Designing a minibinder against a Clostridiaceae nucleotidyltransferase domain

How does a small helical protein cover a surface that is oily in one place and charged in the next? This site on a nucleotidyltransferase domain-containing protein from Clostridiaceae mixes aromatic and aliphatic side chains with aspartates, lysines and arginines. Shielding the nonpolar groups from water is generally helpful, but burying a charge is costly unless it finds a partner.

The target sequence is: MFQKPELEQIIRQIIEKYNPQDIYVFGSYAKGVVHRYSDIDLCLIVDVQNKRAFKRRLHLEIDYDVDLDIVVYTPEQWQKYNDDPARFANIIDREGESLIGRFH

The starting binder sequence is: QEEESLADRLDKILNRLQDYDEEQFLYYFRDDEEELEGFLRYLAKFFQSIEEEEEYDRDLFERFLRIYFLLERVDREVERRERERQ

In silico complex, binder last:
Amino acid sequence: MFQKPELEQIIRQIIEKYNPQDIYVFGSYAKGVVHRYSDIDLCLIVDVQNKRAFKRRLHLEIDYDVDLDIVVYTPEQWQKYNDDPARFANIIDREGESLIGRFH
Amino acid sequence: QEEESLADRLDKILNRLQDYDEEQFLYYFRDDEEELEGFLRYLAKFFQSIEEEEEYDRDLFERFLRIYFLLERVDREVERRERERQ
Repeated sequence: MFQKPELEQIIRQIIEKYNPQDIYVFGSYAKGVVHRYSDIDLCLIVDVQNKRAFKRRLHLEIDYDVDLDIVVYTPEQWQKYNDDPARFANIIDREGESLIGRFH
Repeated sequence: QEEESLADRLDKILNRLQDYDEEQFLYYFRDDEEELEGFLRYLAKFFQSIEEEEEYDRDLFERFLRIYFLLERVDREVERRERERQ
């Protein structure tokens, strides 16, 4: 696993700073297919009112040395979307892996 | 449910999205532009990884491509309507 130490360090910072309801890893890292220019794809379930402002704050406050792509849902949106087969959240829920239980 | 293939999931997405007219499309994605942008980024990364591999699932690739074009049409229409408000 090419970037596991970096993933754990990023996740612990996110939990410490934002206390999200859940975190999913998805994309190539979740599939175990890591190649050149692979970034870490995380989906955060967190109760915020402005997703764009939150993502900007996260990229300023989290210390990371890899490409990091963040998708955010509020818990209400996640509950509404994750079982909808036409939504991206459904792909993330089915193809990704929930990590919050591993870091409590 | 965890045994459902990725191709089966993509077919469900395609079937749902193909049933929408343009206004339903815009309404369905308009309230969450962040999700639309994230979805387009995910698909773009998928296509990029396929270009780097010699072997790929052609049917899966075609399903992703159809979803990408449907979503991109929504994105272009949102952009067009924003220009018209100015």

Each candidate carries mutations in the binder and is compared with the parent sequence, meaning the best design so far. All structures and outcomes here are a computational view of the interface, and none is a laboratory measurement.

What does Q1N/L17I/R41E/Y42F do to the starting binder? Its Gln1 has no lasting contact, Leu17 rests on target Ala86, Arg41 pairs with target Asp69 near the like-charged Lys55, and Tyr42 lies against target Phe26, Phe88 and Ile91. Predicted binding is reduced, and the candidate has no reliable placement on the target. A glutamate facing Asp69 could turn attraction into repulsion, although the other mutations may share the blame.

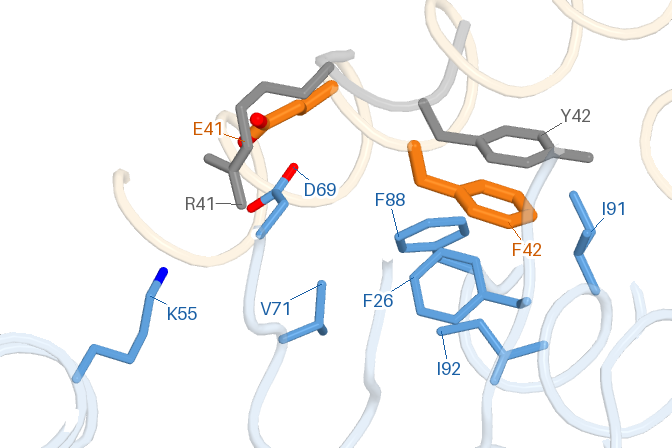
Y42F and R41E are overlaid on the parent pose near target Phe26, Lys55, Asp69 and Phe88, with old side chains gray, new ones orange and target residues blue. The close-ups each come from a single predicted structure, whose polar contacts are dashed; the text goes by what most predictions agree on, which may be fewer bonds.

How about L6I/E37V? Binder Leu6, in the first helix, touches target Glu95, while Glu37, in the third, forms a salt bridge with target Arg52. The pair is computed to be unfavorable, leaving the bound arrangement uncertain. Valine cannot keep the salt bridge, and both new residues branch close to the backbone, which tends to suit helices poorly. Either effect could contribute.

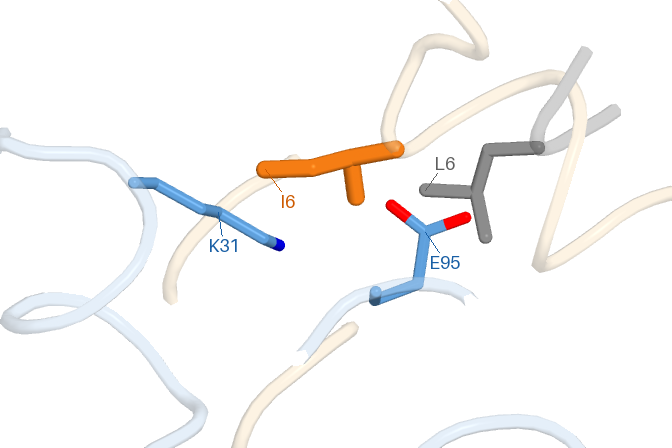
L6I is overlaid on the parent pose beside target Lys31 and Glu95.

What follows from I13L/D32E/E35I/F39L? Binder Ile13 touches target Pro85, Ala86 and Ile91, Asp32 pairs with target Lys51, and Phe39 meets target Phe88 and Ile91. Binder Glu35 forms a salt bridge with target Arg87 and hydrogen bonds to Tyr73 and the backbone of Phe88 and Ala89. The result is a predicted loss, with no dependable pose. Isoleucine can make none of those polar bonds, so E35I is a reasonable suspect, though it is not tested alone.

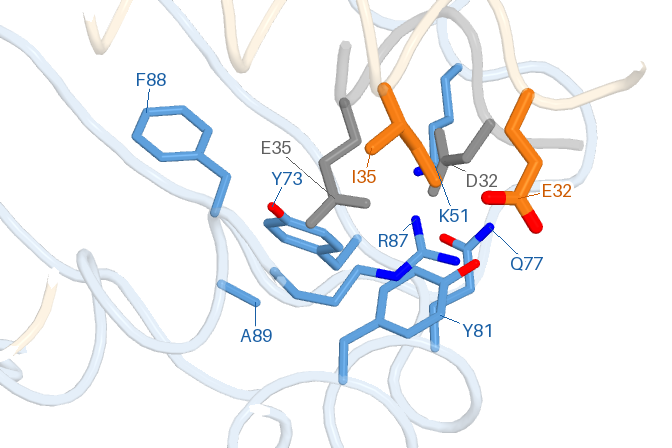
E35I and D32E are overlaid on the parent pose near target Lys51, Tyr73, Arg87 and Phe88.

And I13M alone, where the binder's first helix meets target Pro85, Ala86 and Ile91? It is predicted to be deleterious, and the binder's position becomes unclear. Both side chains are nonpolar, so the compact isoleucine may simply fit better than the longer, more flexible methionine.

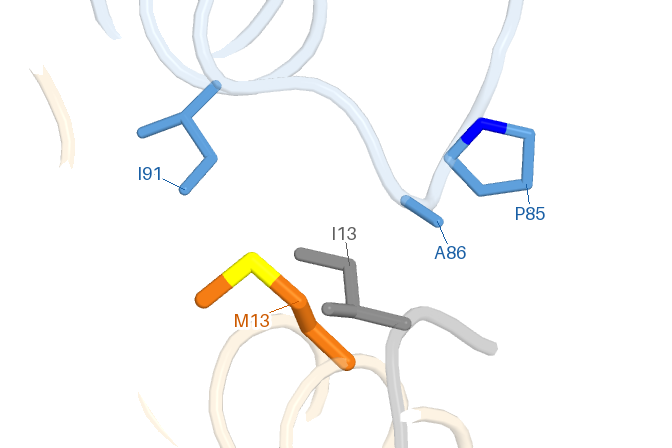
I13M is shown with target Pro85, Ala86 and Ile91.

What would you expect from F29Y/G38A/F39L/R41K? Binder Phe29, in the second helix, only grazes target Ala86 and Arg87. In the third helix, Gly38 scarcely reaches target Phe88, Phe39 lies against target Phe88 and Ile91, and Arg41 pairs with target Asp69 near Lys55.

Predicted binding is improved, and this becomes the parent sequence. Tyr29 hydrogen bonds to the target backbone at Ala86 and Phe88 and leans on Arg87. Ala38 and Leu39 both touch target Phe88, while Lys41 keeps the salt bridge without the close approach to Lys55. Elsewhere, binder Arg9 moves from target Arg94 to Lys31, and binder Arg16 leaves target Asp84 and Ala86 for Arg94. New hydrogen bonds, closer packing and less repulsion at position 41 could all help, but their effects cannot be separated.

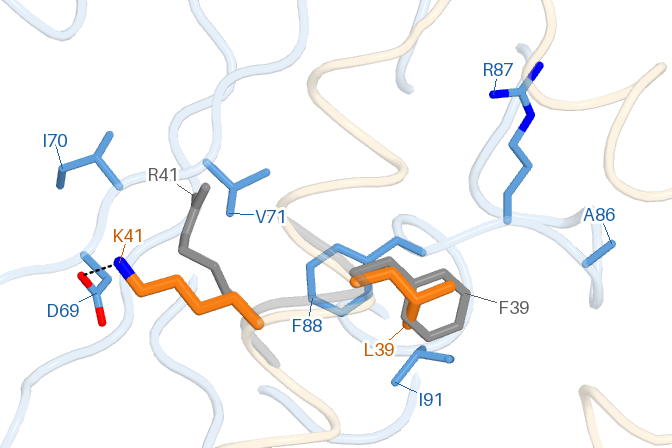
R41K and F39L are shown with target Asp69, Val71, Phe88 and Ile91.

How does L6R/Y42L compare with this new parent? Binder Leu6 now touches target Val33, and Tyr42 covers target Phe26, Gly27 and Phe88. The candidate is computed to be strongly unfavorable and cannot be placed reliably. Leucine may cover the aromatic patch less well than a ring does, and arginine brings a charge to a nonpolar contact.

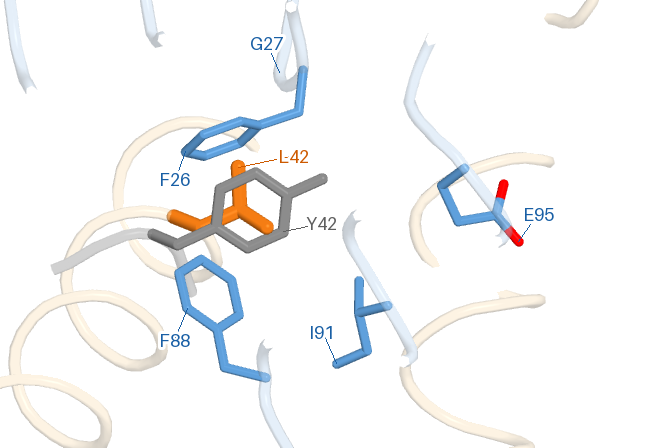
Y42L is shown with target Phe26, Gly27, Phe88 and Ile91.

What happens with R16T? Binder Arg16, in the first helix, forms a salt bridge with target Glu95 and lies against the positively charged target Arg94. The answer is a large predicted gain, and the mutation joins the parent sequence. Thr16 sits against target Pro85. Relief from repulsion between the arginines, together with this compact contact, probably outweighs the lost salt bridge.

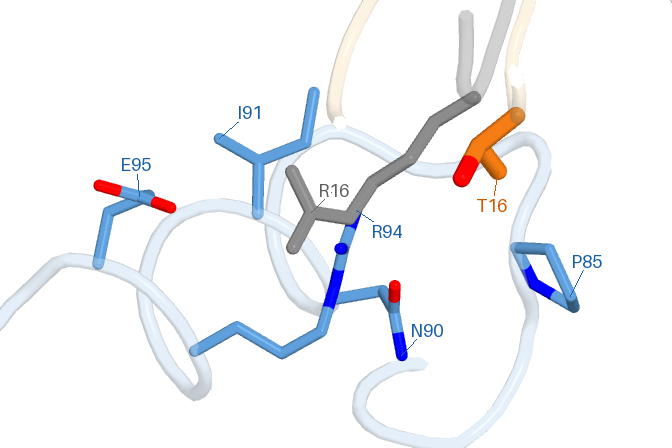
R16T is shown with target Pro85, Arg94 and Glu95.

Where does E34L/L39I/Y42R/E53L lead? Along the binder's third helix, Glu34 pairs with target Arg52 and Lys55, Leu39 touches target Phe88, and Tyr42 meets target Phe26, Phe88 and Ile91. Binder Glu53 contacts target Val33 and hydrogen bonds to His35. Predicted binding is greatly reduced, and no convincing complex emerges. The likely trouble is that the set removes polar partners while putting a charge on the nonpolar patch.

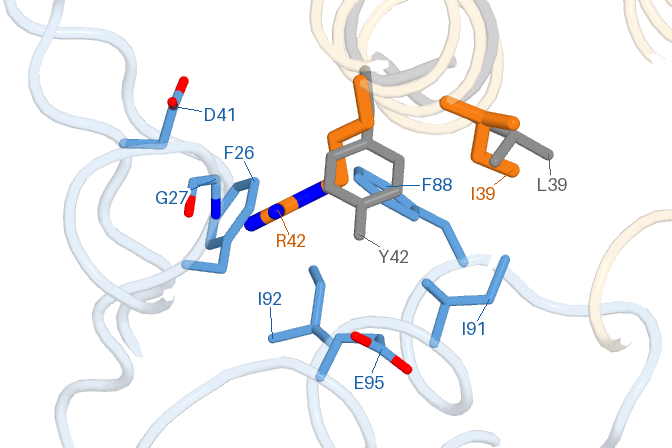
Y42R and L39I are overlaid on the parent pose near target Phe26, Asp41, Phe88 and Ile91.

What about E35M/K41A/E52L/E53D? Binder Glu35 bonds to target Tyr73, Arg87 and the neighboring backbone, and Lys41 pairs with target Asp69. Binder Glu52 just brushes target His35, to which Glu53 hydrogen bonds. This is a large predicted loss, with the pose unresolved. Neither methionine nor alanine can form a salt bridge, which plausibly explains at least part of it.

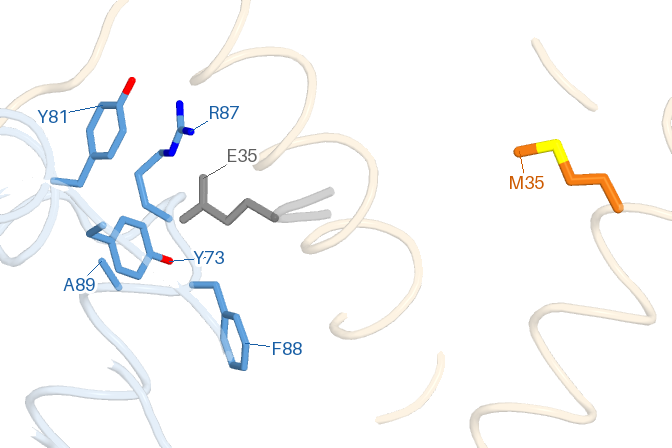
E35M is overlaid on the parent pose beside target Tyr73, Arg87, Phe88 and Ala89.

How would you judge L17M/K45H? Binder Leu17 has only marginal contact with target Pro85 and Ile91, while Lys45 forms salt bridges with target Asp39, Asp41 and Asp69. The pair is predicted to be highly deleterious and yields no trustworthy placement. Histidine is shorter than lysine and mostly uncharged at neutral pH, so it probably serves the acidic cluster poorly, though L17M may also matter.

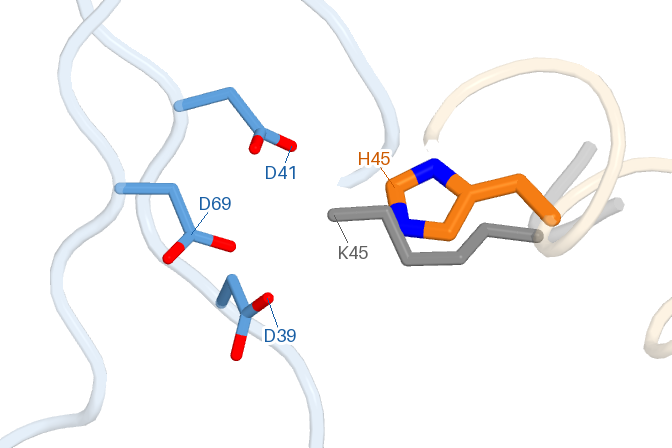
K45H is shown with target Asp39, Asp41 and Asp69.

What is the effect of F25Y/E34A/E35L/Y42F? Binder Phe25 skims target Ala86, Glu34 pairs with target Arg52 and Lys55, Glu35 holds its network around target Arg87, and Tyr42 covers the nonpolar patch. Predicted binding is sharply reduced, with no clear bound arrangement. Losing both carboxylates is a likely cause. Since Y42F again comes with other mutations, the value of the tyrosine hydroxyl stays unknown.

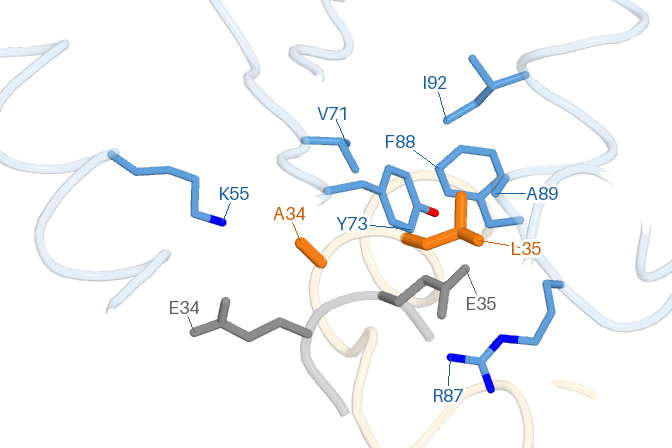
E35L and E34A are overlaid on the parent pose near target Lys55, Tyr73, Arg87 and Phe88.

What does K41Y do on its own, replacing the binder lysine that pairs with target Asp69? It is computed to be very unfavorable. Tyr41 still touches Asp69 and hydrogen bonds to it, but the salt bridge is gone, and binder Ile13 loses contact with target Glu95. The comparison suggests that a neutral hydrogen bond is a poor substitute for positive charge beside these aspartates.

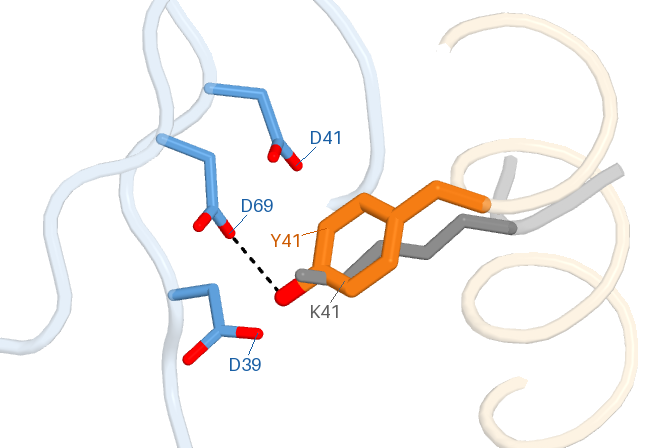
K41Y is shown with target Asp39, Asp41 and Asp69.

And D32N, in the loop before the binder's third helix, where Asp32 pairs with target Lys51? It brings a large predicted loss, and the binder can no longer be positioned with confidence. Asparagine is nearly the same size and shape as aspartate, so the negative charge is probably what counts here.

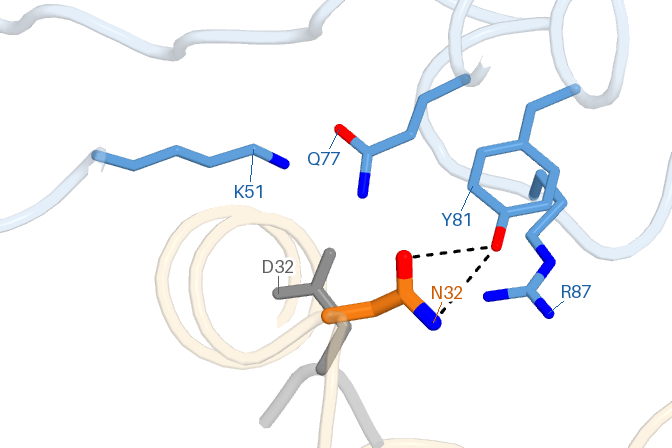
D32N is shown with target Lys51, Gln77, Tyr81 and Arg87.

How does L17D/E34Y/E35R/A38L fare? Binder Leu17 lightly touches target Pro85 and Ile91, Glu34 pairs with target Arg52 and Lys55, Glu35 pairs with target Arg87, and Ala38 sits against target Phe88. The set is predicted to be strongly deleterious, without a credible pose. Arginine at position 35 would face a like charge, and leucine may be too bulky for position 38, but neither explanation is isolated.

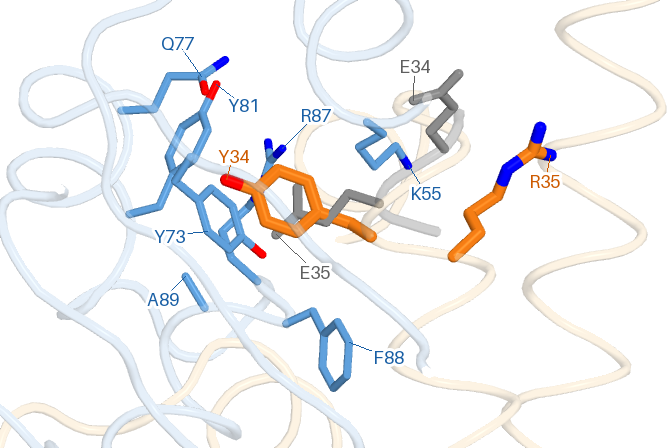
E35R and E34Y are overlaid on the parent pose near target Lys55, Tyr73, Arg87 and Phe88.

What comes of Y20W/E35T? Binder Tyr20, in a loop, rests on target Pro85 and Ala86, while Glu35 bonds to target Tyr73, Arg87 and the backbone of Phe88 and Ala89. Predicted binding is much reduced, and the binder shifts, with its Ile13 leaving target Ile91 and Glu95 for Ala86. Trp20 finds no stable contact. Thr35 touches Arg87 and keeps the backbone bond to Phe88, but loses the salt bridge and the bonds to Tyr73 and Ala89. A short, neutral side chain seems to do only part of glutamate's job, and losing the Tyr20 contacts may add to the cost.

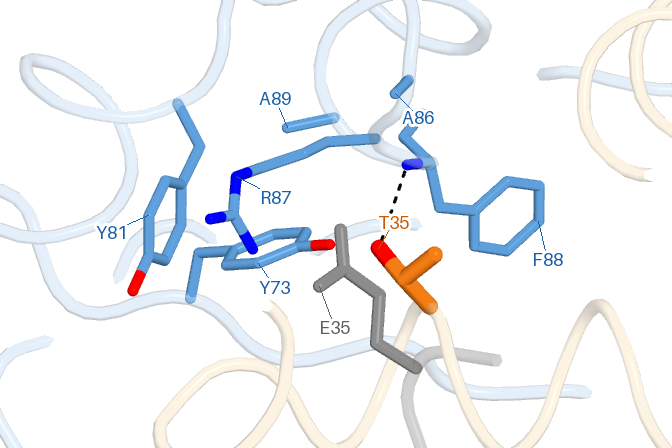
E35T is shown with target Tyr73, Arg87, Phe88 and Ala89.

What do you make of S49D/E52R, farther along the binder's third helix? Ser49 has no persistent partner, and Glu52 only brushes target His35. The pair is computed to be favorable and is kept. Asp49 forms a salt bridge with target Lys31, hydrogen bonds to Ser28 and touches Val33, while Arg52 lies against target His35 and hydrogen bonds to it. The predicted gain probably comes from extending the interface, and either mutation or both could be responsible.

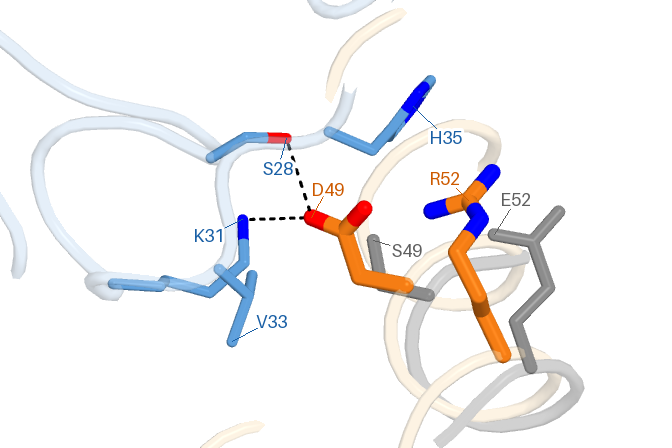
S49D and E52R are shown with target Ser28, Lys31, Val33 and His35.

The best design overall therefore carries R16T/F29Y/G38A/F39L/R41K/S49D/E52R. Its interface is modelled with confidence, and its predicted binding is greatly improved over the start.

Its sequence is: QEEESLADRLDKILNTLQDYDEEQFLYYYRDDEEELEALLKYLAKFFQDIEREEEYDRDLFERFLRIYFLLERVDREVERRERERQ

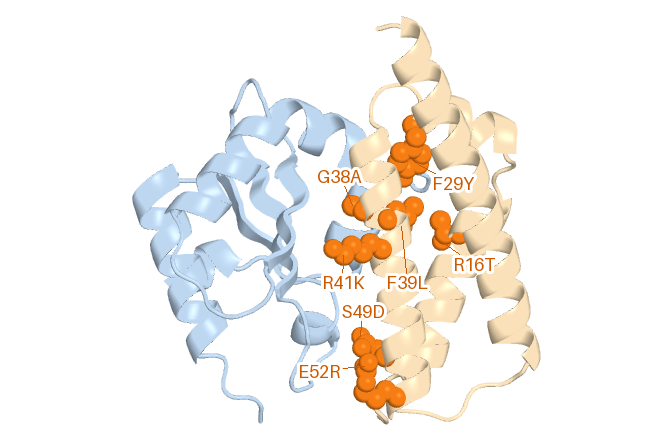
The whole final complex is shown with the target pale blue, the binder pale orange and the side chains that differ from the start as orange spheres.

So what does this target want from a binder? The predictions favor nonpolar cover for target Phe26, Phe88 and Ile91, supplied here by an aromatic ring at binder position 42, a small alanine at 38, leucine at 39 and isoleucine rather than methionine at 13. Along the target loop from Pro85 to Arg87, they favor compact threonine over arginine at binder position 16, and the best design has tyrosines at 20, 28 and 29 for packing and backbone hydrogen bonds.

Around that center, the predictions favor matched charges. Binder Lys41 and Lys45 face the target's aspartates, while binder Asp32, Glu34 and Glu35 meet target Lys51, Lys55 and Arg87, with Glu35 also reaching the target backbone. Binder Asp49 and Arg52 extend the interface to target Lys31 and His35. The evidence is cleanest at positions 13, 16, 32 and 41, where mutations are tested alone, and rests elsewhere on combined changes and modelled contacts. The predictions argue against neutralizing the charges at 32, 34, 35, 41 and 45, giving up the ring at 42, or setting like charges side by side across the interface.